Scientist: The target is human DNA-directed RNA polymerase III 39 kDa polypeptide F variant, with this sequence: GSSGSSGGQLDLLRSNTGLLYRIKDSQNAGKMKGSDNQEKLVYQIIEDAGNKGIWSRDVRYKSNLPLTEINKILKNLESKKLIKAVKSVSGPSSG

The starting antibody Fv, numbered sequentially along each chain, with H: marking heavy residues and L: light ones, is: VH: QVQLQQSGAELVKPGASVKLSCTPSGFKDKYPWIQWVKQRPEQGLEWIGRINIKLDITKYDPKFQGKATITADTSSNTAYLQLSSLTSEDTAVYYCASNQVDVETLTMKSYWGQGTTVTVSS VL: DIEMTQSPSSLGVSVGEKVTMSCKSSQNLLESDDGKNYLAWYQQKPGQSPKLLIYWASTRASGVPDRFTGTGSGTDFTLTISSVKAEDLAVYYCQQTLSSVYTFGAGTKLELK

Colleague: Every structure and every verdict on binding here is predicted, and none is measured.

Scientist: The first candidate is L:Y38->E in CDR-L1, where the tyrosine hydrogen bonds to target R60. What happens?

Colleague: The modelled interface holds about level, so the starting design remains the incumbent. The glutamate forms a salt bridge with R60. Elsewhere, H:K59 gains a hydrogen bond to target Q38, H:V103 meets target Y61, and L:D34 meets target R57. Since L:E31, L:D33 and L:D34 already pair with R60, another acid may have little to add.

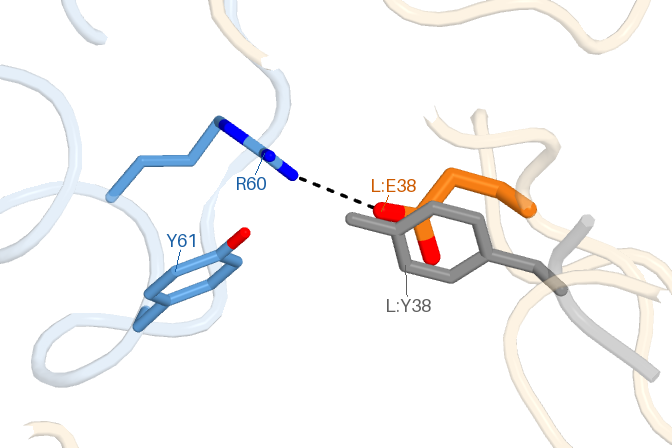
L:Y38->E beside target R60 and Y61, with the old side chain in gray, the new one in orange and target residues in blue. Each close-up shows one of several predicted models, with close polar atoms joined by dashes; the discussion ignores those that don't recur across predictions.

Scientist: What about H:T58->I in CDR-H2? That threonine has no consistent contact with the target.

Colleague: The modelled interface improves, and this candidate becomes the incumbent. The isoleucine makes no consistent contact either, so the contacts don't explain the gain. It might help position its neighbor H:I57, which lies against target N37, Q38 and L41.

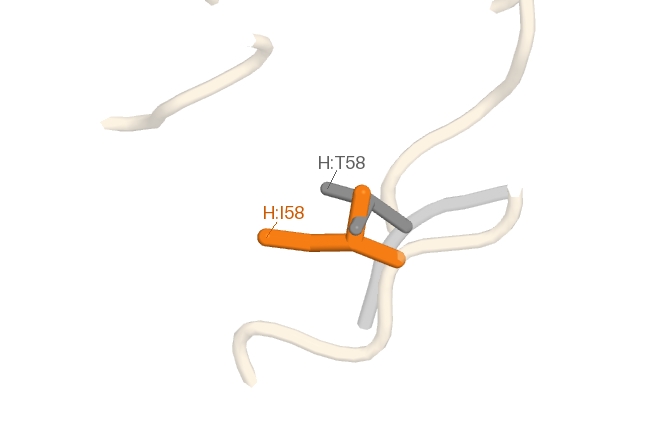
H:T58->I, with no target residue near enough to draw.

Scientist: In the same loop, H:N52 only grazes target L41. How does H:N52->Q fare?

Colleague: It leaves the modelled interface much as it is, and the incumbent keeps its asparagine. The longer glutamine does rest against L41, and L:Y38 regains a hydrogen bond to target R60, but apparently that is too little to matter.

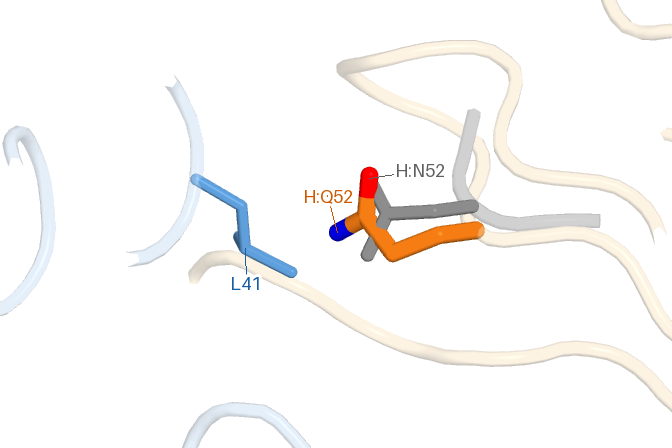
H:N52->Q next to target L41.

Scientist: H:K30 in CDR-H1 forms a salt bridge with target D48. What does H:K30->R do?

Colleague: The modelled interface deteriorates, so lysine stays. Arginine still bridges to D48, which leaves the loss unexplained by contacts. Perhaps its broad, flat charged group fits this spot less comfortably than lysine's compact amine.

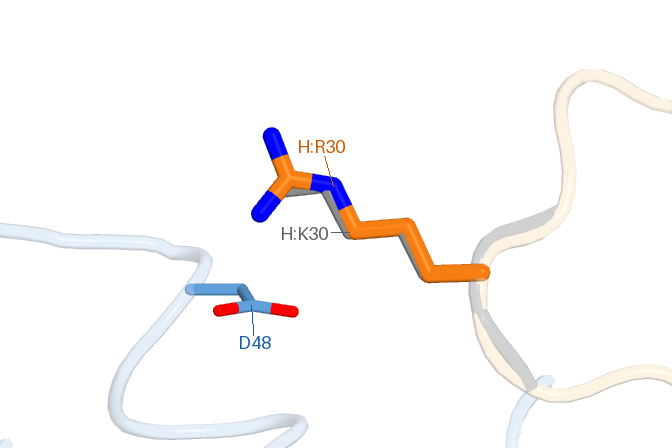
H:K30->R next to target D48.

Scientist: In CDR-H3, H:V103 sits against D58, Y61 and K62 on a target helix. And with H:V103->H?

Colleague: With histidine the modelled interface deteriorates, and the mutation is dropped. The ring keeps Y61 and K62 but loses D58, and H:V101 comes away from Y61. L:Y38 bonds to target R60 and L:S100 meets target P66, without making up the difference. A larger, more polar ring probably disturbs how the loop lies along this helix.

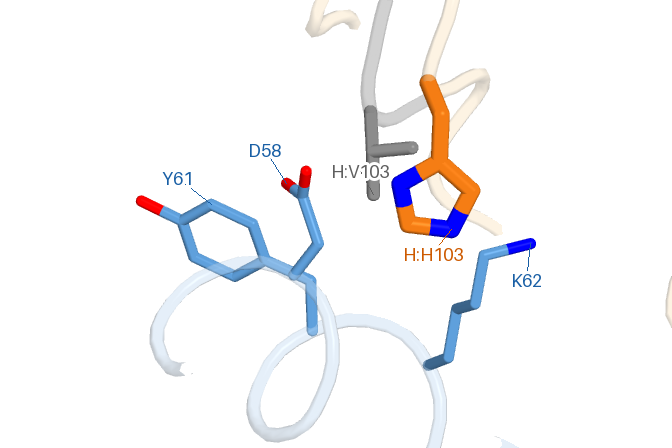
H:V103->H among target D58, Y61 and K62.

Scientist: L:S99 in CDR-L3 has no lasting contact with the target. What comes of L:S99->T?

Colleague: Here the modelled interface improves, so the incumbent now carries L:T99 along with H:I58. The threonine just brushes target P66, while L:Y102 loses its hydrogen bond to target N64. The added methyl may suit the nonpolar proline ring or steady the binder's loop, though so faint a contact is a thin explanation.

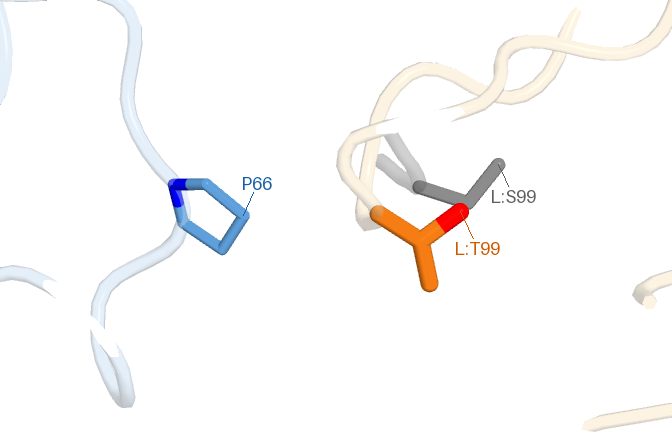
L:S99->T near target P66.

Scientist: Now take H:Y31->I together with L:S100->I. The CDR-H1 tyrosine lies across target L41, Q44, I45 and D48 and hydrogen bonds to D48, while the CDR-L3 serine grazes target P66.

Colleague: The modelled interface deteriorates sharply, and neither mutation is kept. The antibody can no longer be placed on the target with confidence, so there are no new contacts to describe. Isoleucine lacks both the ring that covers that helix face and the hydroxyl that can bond to an acid. That makes losing the tyrosine a plausible cause, but the light chain mutation could also be responsible.

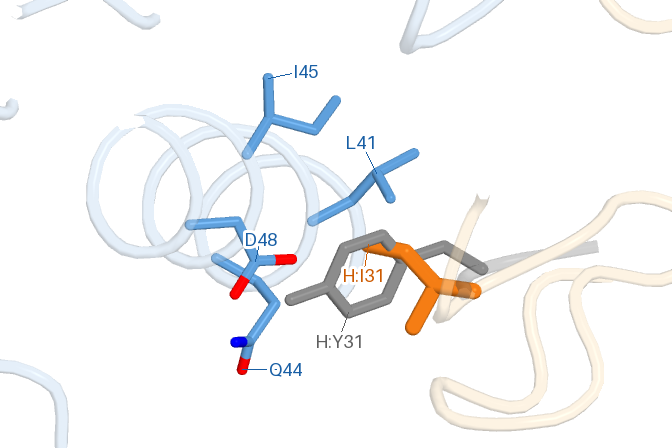
H:Y31->I with target L41, Q44, I45 and D48.

Scientist: How about L:T97->S, at a CDR-L3 position that doesn't regularly touch the target?

Colleague: The modelled interface is essentially unchanged, and the incumbent stands. Serine stays clear of the target too, although the bond from L:Y38 to target R60 reappears. The threonine's methyl seems to matter little.

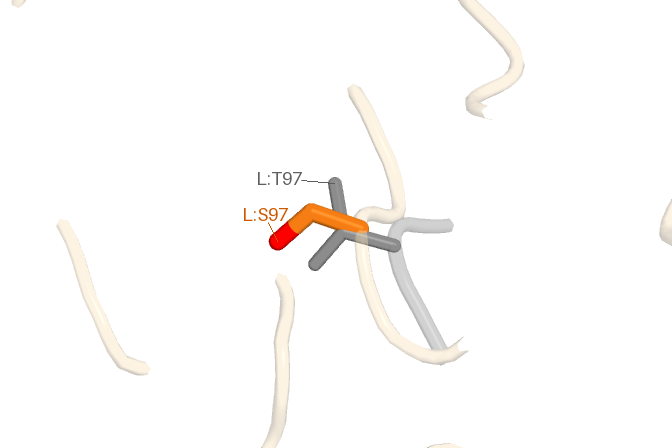
L:T97->S, with no target residue within drawing range.

Scientist: Back at H:V103, with its contacts to target D58, Y61 and K62, what does H:V103->I give?

Colleague: No real change in the modelled interface, so valine remains. Isoleucine touches D58 and K62 but no longer Y61. Set beside histidine, this suggests the site tolerates a branched aliphatic side chain but offers no reward for extra bulk.

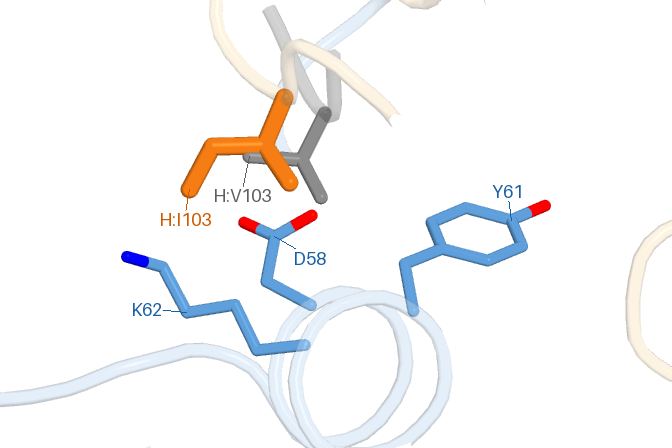
H:V103->I among target D58, Y61 and K62.

Scientist: Another candidate combines L:D33->G and L:S100->P. The CDR-L1 aspartate rests against target L67, and the serine lightly touches target P66.

Colleague: That pair makes the modelled interface deteriorate badly, and the incumbent is retained. Glycine only skims L67, proline only skims P66, and H:K59 loses its hydrogen bond to target Q38. Glycine loosens a backbone and here removes a negative charge near target R60, while proline restricts a backbone. Either could upset its loop, and their effects can't be separated.

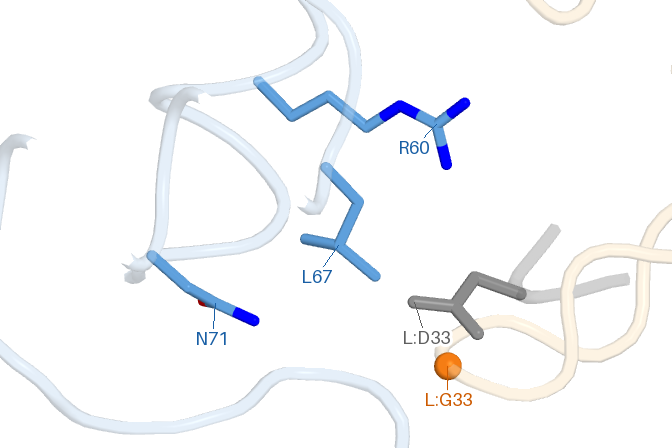
L:D33->G with target R60, L67 and N71.

Scientist: Suppose H:N52->Q comes with H:L55->F in CDR-H2. The asparagine grazes target L41. The leucine lies against target K40 and L41, and its backbone hydrogen bonds to target N37.

Colleague: The modelled interface improves, and both mutations enter the incumbent. Glutamine settles against L41, and phenylalanine keeps the leucine's contacts while extending to target Q44. Farther off, H:K59 forms a salt bridge with target E69, and target R60 gains a salt bridge from L:D33 and a hydrogen bond from L:Y38. Fuller coverage of the helix around L41 is a likely reason. The glutamine alone makes little difference in an earlier incumbent, which points to the ring or to the combination.

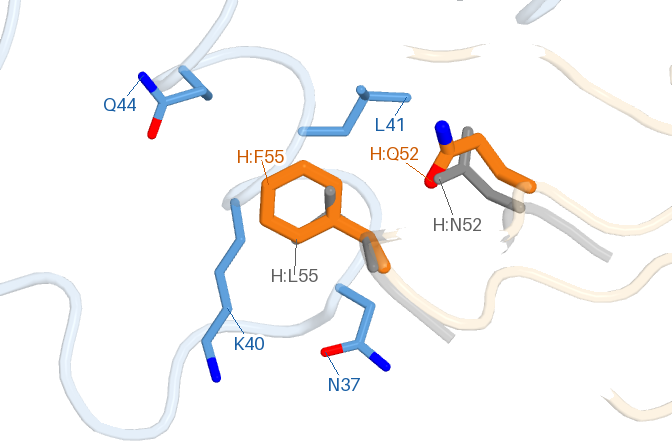
H:L55->F and H:N52->Q with target N37, K40, L41 and Q44.

Scientist: What about L:E31->Y plus L:T99->F? The CDR-L1 glutamate contacts target L67, and the threonine brushes target P66.

Colleague: Both are discarded, because the modelled interface deteriorates. The tyrosine lies against target R60 and L67, but the phenylalanine finds no stable contact. H:I57 gains target L65, while H:Y31 loses its packing against target L41, Q44 and I45. The added bulk on the light chain may tilt the antibody away from that helix, though neither mutation can be singled out.

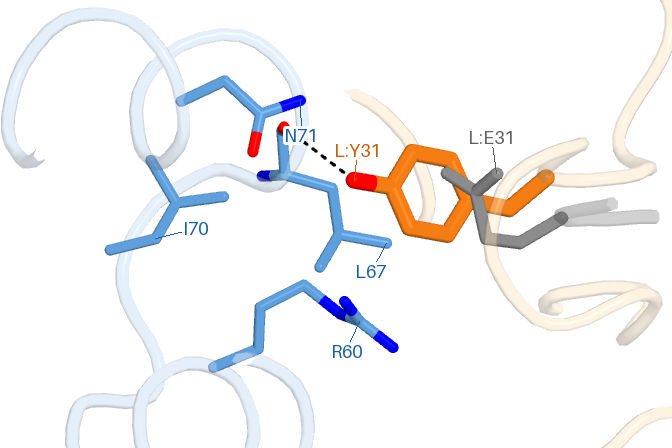
L:E31->Y with target R60, L67, I70 and N71.

Scientist: Consider L:L30->F with L:Y102->F. The CDR-L1 leucine has no regular target contact, and the CDR-L3 tyrosine only skims target N64.

Colleague: The modelled interface stays about the same, and neither is adopted. L:F30 remains off the target and L:F102 still skims N64, while L:S100 loses a hydrogen bond to target E69. The tyrosine no longer bonds to N64 in the incumbent, which may be why its hydroxyl is dispensable.

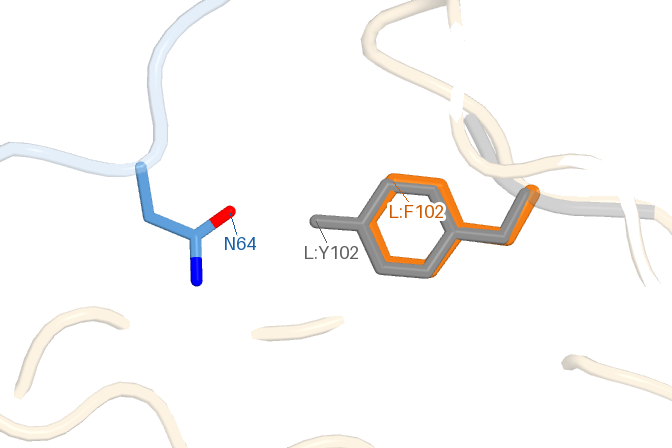
L:Y102->F near target N64.

Scientist: H:D102 in CDR-H3 makes no sustained contact with the target. Does H:D102->N change anything?

Colleague: The modelled interface holds steady, and aspartate stays. Asparagine doesn't engage the target either, so this charge appears to contribute little.

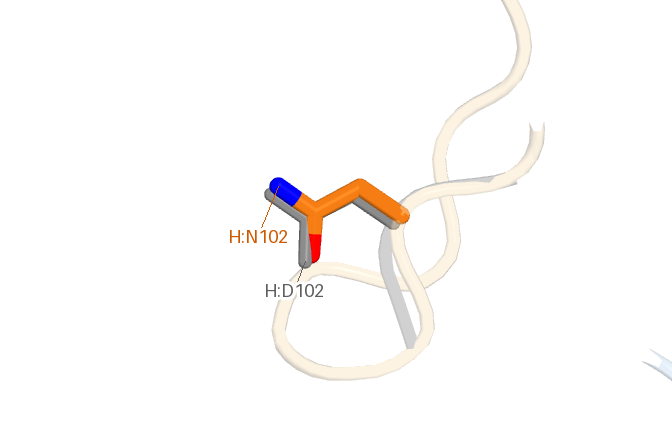
H:D102->N, with no target residue close enough to show.

Scientist: And H:F55->I? The ring covers target K40, L41 and Q44, with a backbone hydrogen bond to target N37.

Colleague: The modelled interface deteriorates, so the incumbent keeps phenylalanine. Isoleucine preserves the backbone bond and touches N37 and L41, and H:D56 adds its own backbone bond to N37, but the packing against K40 and Q44 is gone. Because this mutation comes alone, it supports a role for the ring, probably in reaching along the helix farther than a shorter hydrophobic side chain can.

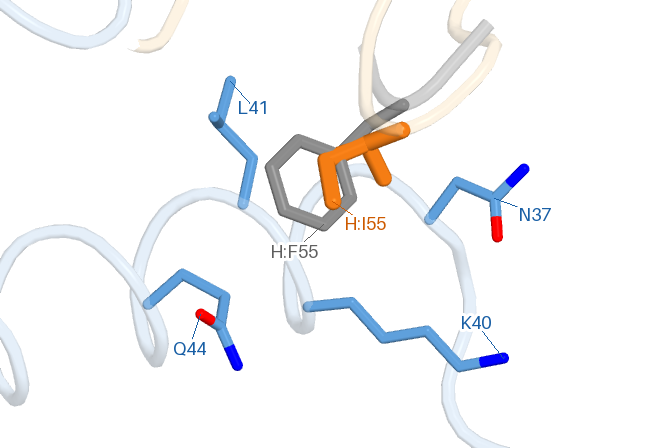
H:F55->I with target N37, K40, L41 and Q44.

Scientist: How does L:T97->S do in the present incumbent, where the threonine still has no regular target contact?

Colleague: Again the modelled interface is about level, and threonine is retained. Serine makes no lasting contact, and target E69 loses both its salt bridge with H:K59 and its hydrogen bond with L:S100. That suggests the links to E69 carry little weight.

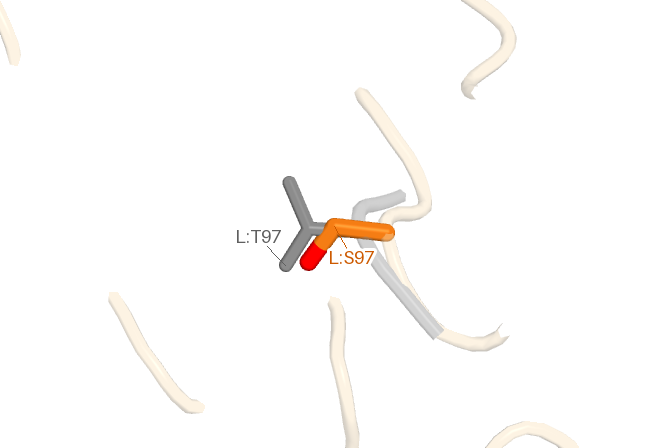
L:T97->S, with no target residue near enough to appear.

Scientist: H:K54 in CDR-H2 hydrogen bonds to target Q44 in the starting design but has no consistent contact in the incumbent. What follows from H:K54->L?

Colleague: Little moves in the modelled interface, and lysine stays. Leucine finds no partner, while H:Y31 gains target K62 and loses Q44. A hydrophobic side chain presumably offers nothing where it has no surface to cover.

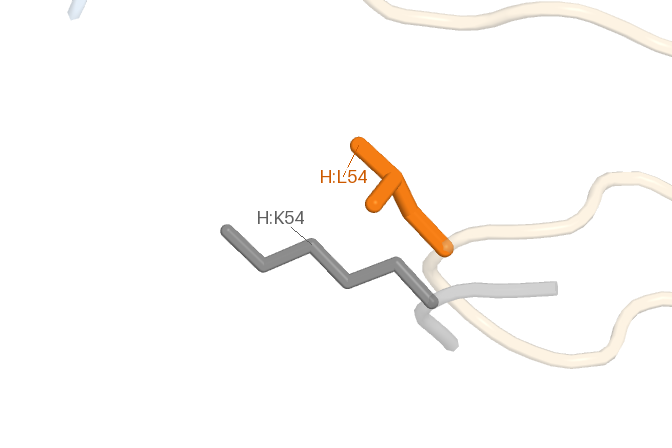
H:K54->L, with no target residue in drawing range.

Scientist: What of H:K28->S in CDR-H1 together with L:L30->F in CDR-L1? Neither original residue reliably touches the target.

Colleague: The modelled interface comes out much the same, so the incumbent stands. Neither replacement engages the target, which fits both positions lying outside the contact surface.

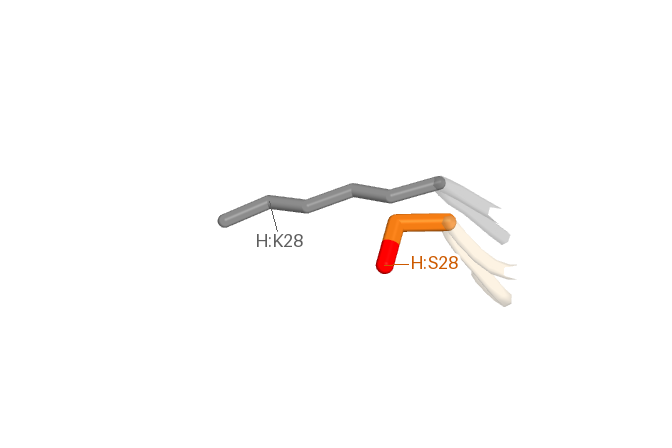
H:K28->S, with no target residue close enough to draw.

Scientist: Which design is best overall?

Colleague: The one carrying H:N52->Q, H:L55->F, H:T58->I and L:S99->T. Its modelled interface improves greatly on the start, though the prediction of that interface is only moderately confident. Its sequence is: VH: QVQLQQSGAELVKPGASVKLSCTPSGFKDKYPWIQWVKQRPEQGLEWIGRIQIKFDIIKYDPKFQGKATITADTSSNTAYLQLSSLTSEDTAVYYCASNQVDVETLTMKSYWGQGTTVTVSS VL: DIEMTQSPSSLGVSVGEKVTMSCKSSQNLLESDDGKNYLAWYQQKPGQSPKLLIYWASTRASGVPDRFTGTGSGTDFTLTISSVKAEDLAVYYCQQTLTSVYTFGAGTKLELK

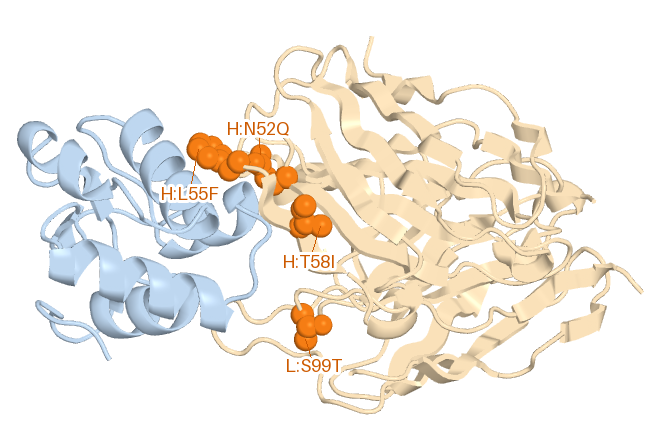
The whole final complex, with the target in pale blue, the binder in pale orange and the side chains that differ from the start as orange spheres.

Scientist: So what does this target want from a binder?

Colleague: The predictions favor broad coverage of the target helix from N37 to D48. That means an aromatic ring at H:F55, with H:Q52 and H:I57 also gathered around target L41. H:Y31 lies along the same helix and bonds to D48, and lysine is preferred to arginine at H:K30 for the salt bridge there.

On the target helix from R57 to S63, they favor a branched aliphatic side chain at H:V103, with H:L106 against Y61. Target R60 is met by the acids L:D33 and L:D34 and by L:Y38, where a further acid brings no gain. H:W33 and H:R50 bond to the target backbone at S63 and N64, though no candidate tests them. At the margins, isoleucine at H:I58 and threonine at L:T99 help for reasons the contacts leave unclear.

The predictions disfavor histidine in place of H:V103 and isoleucine in place of H:F55. They also disfavor L:E31->Y with L:T99->F and, most strongly, H:Y31->I with L:S100->I and L:D33->G with L:S100->P. Both of those severe losses involve L:S100, so the cautious choice is to keep that small polar serine, along with the tyrosine at H:Y31 and the aspartate at L:D33.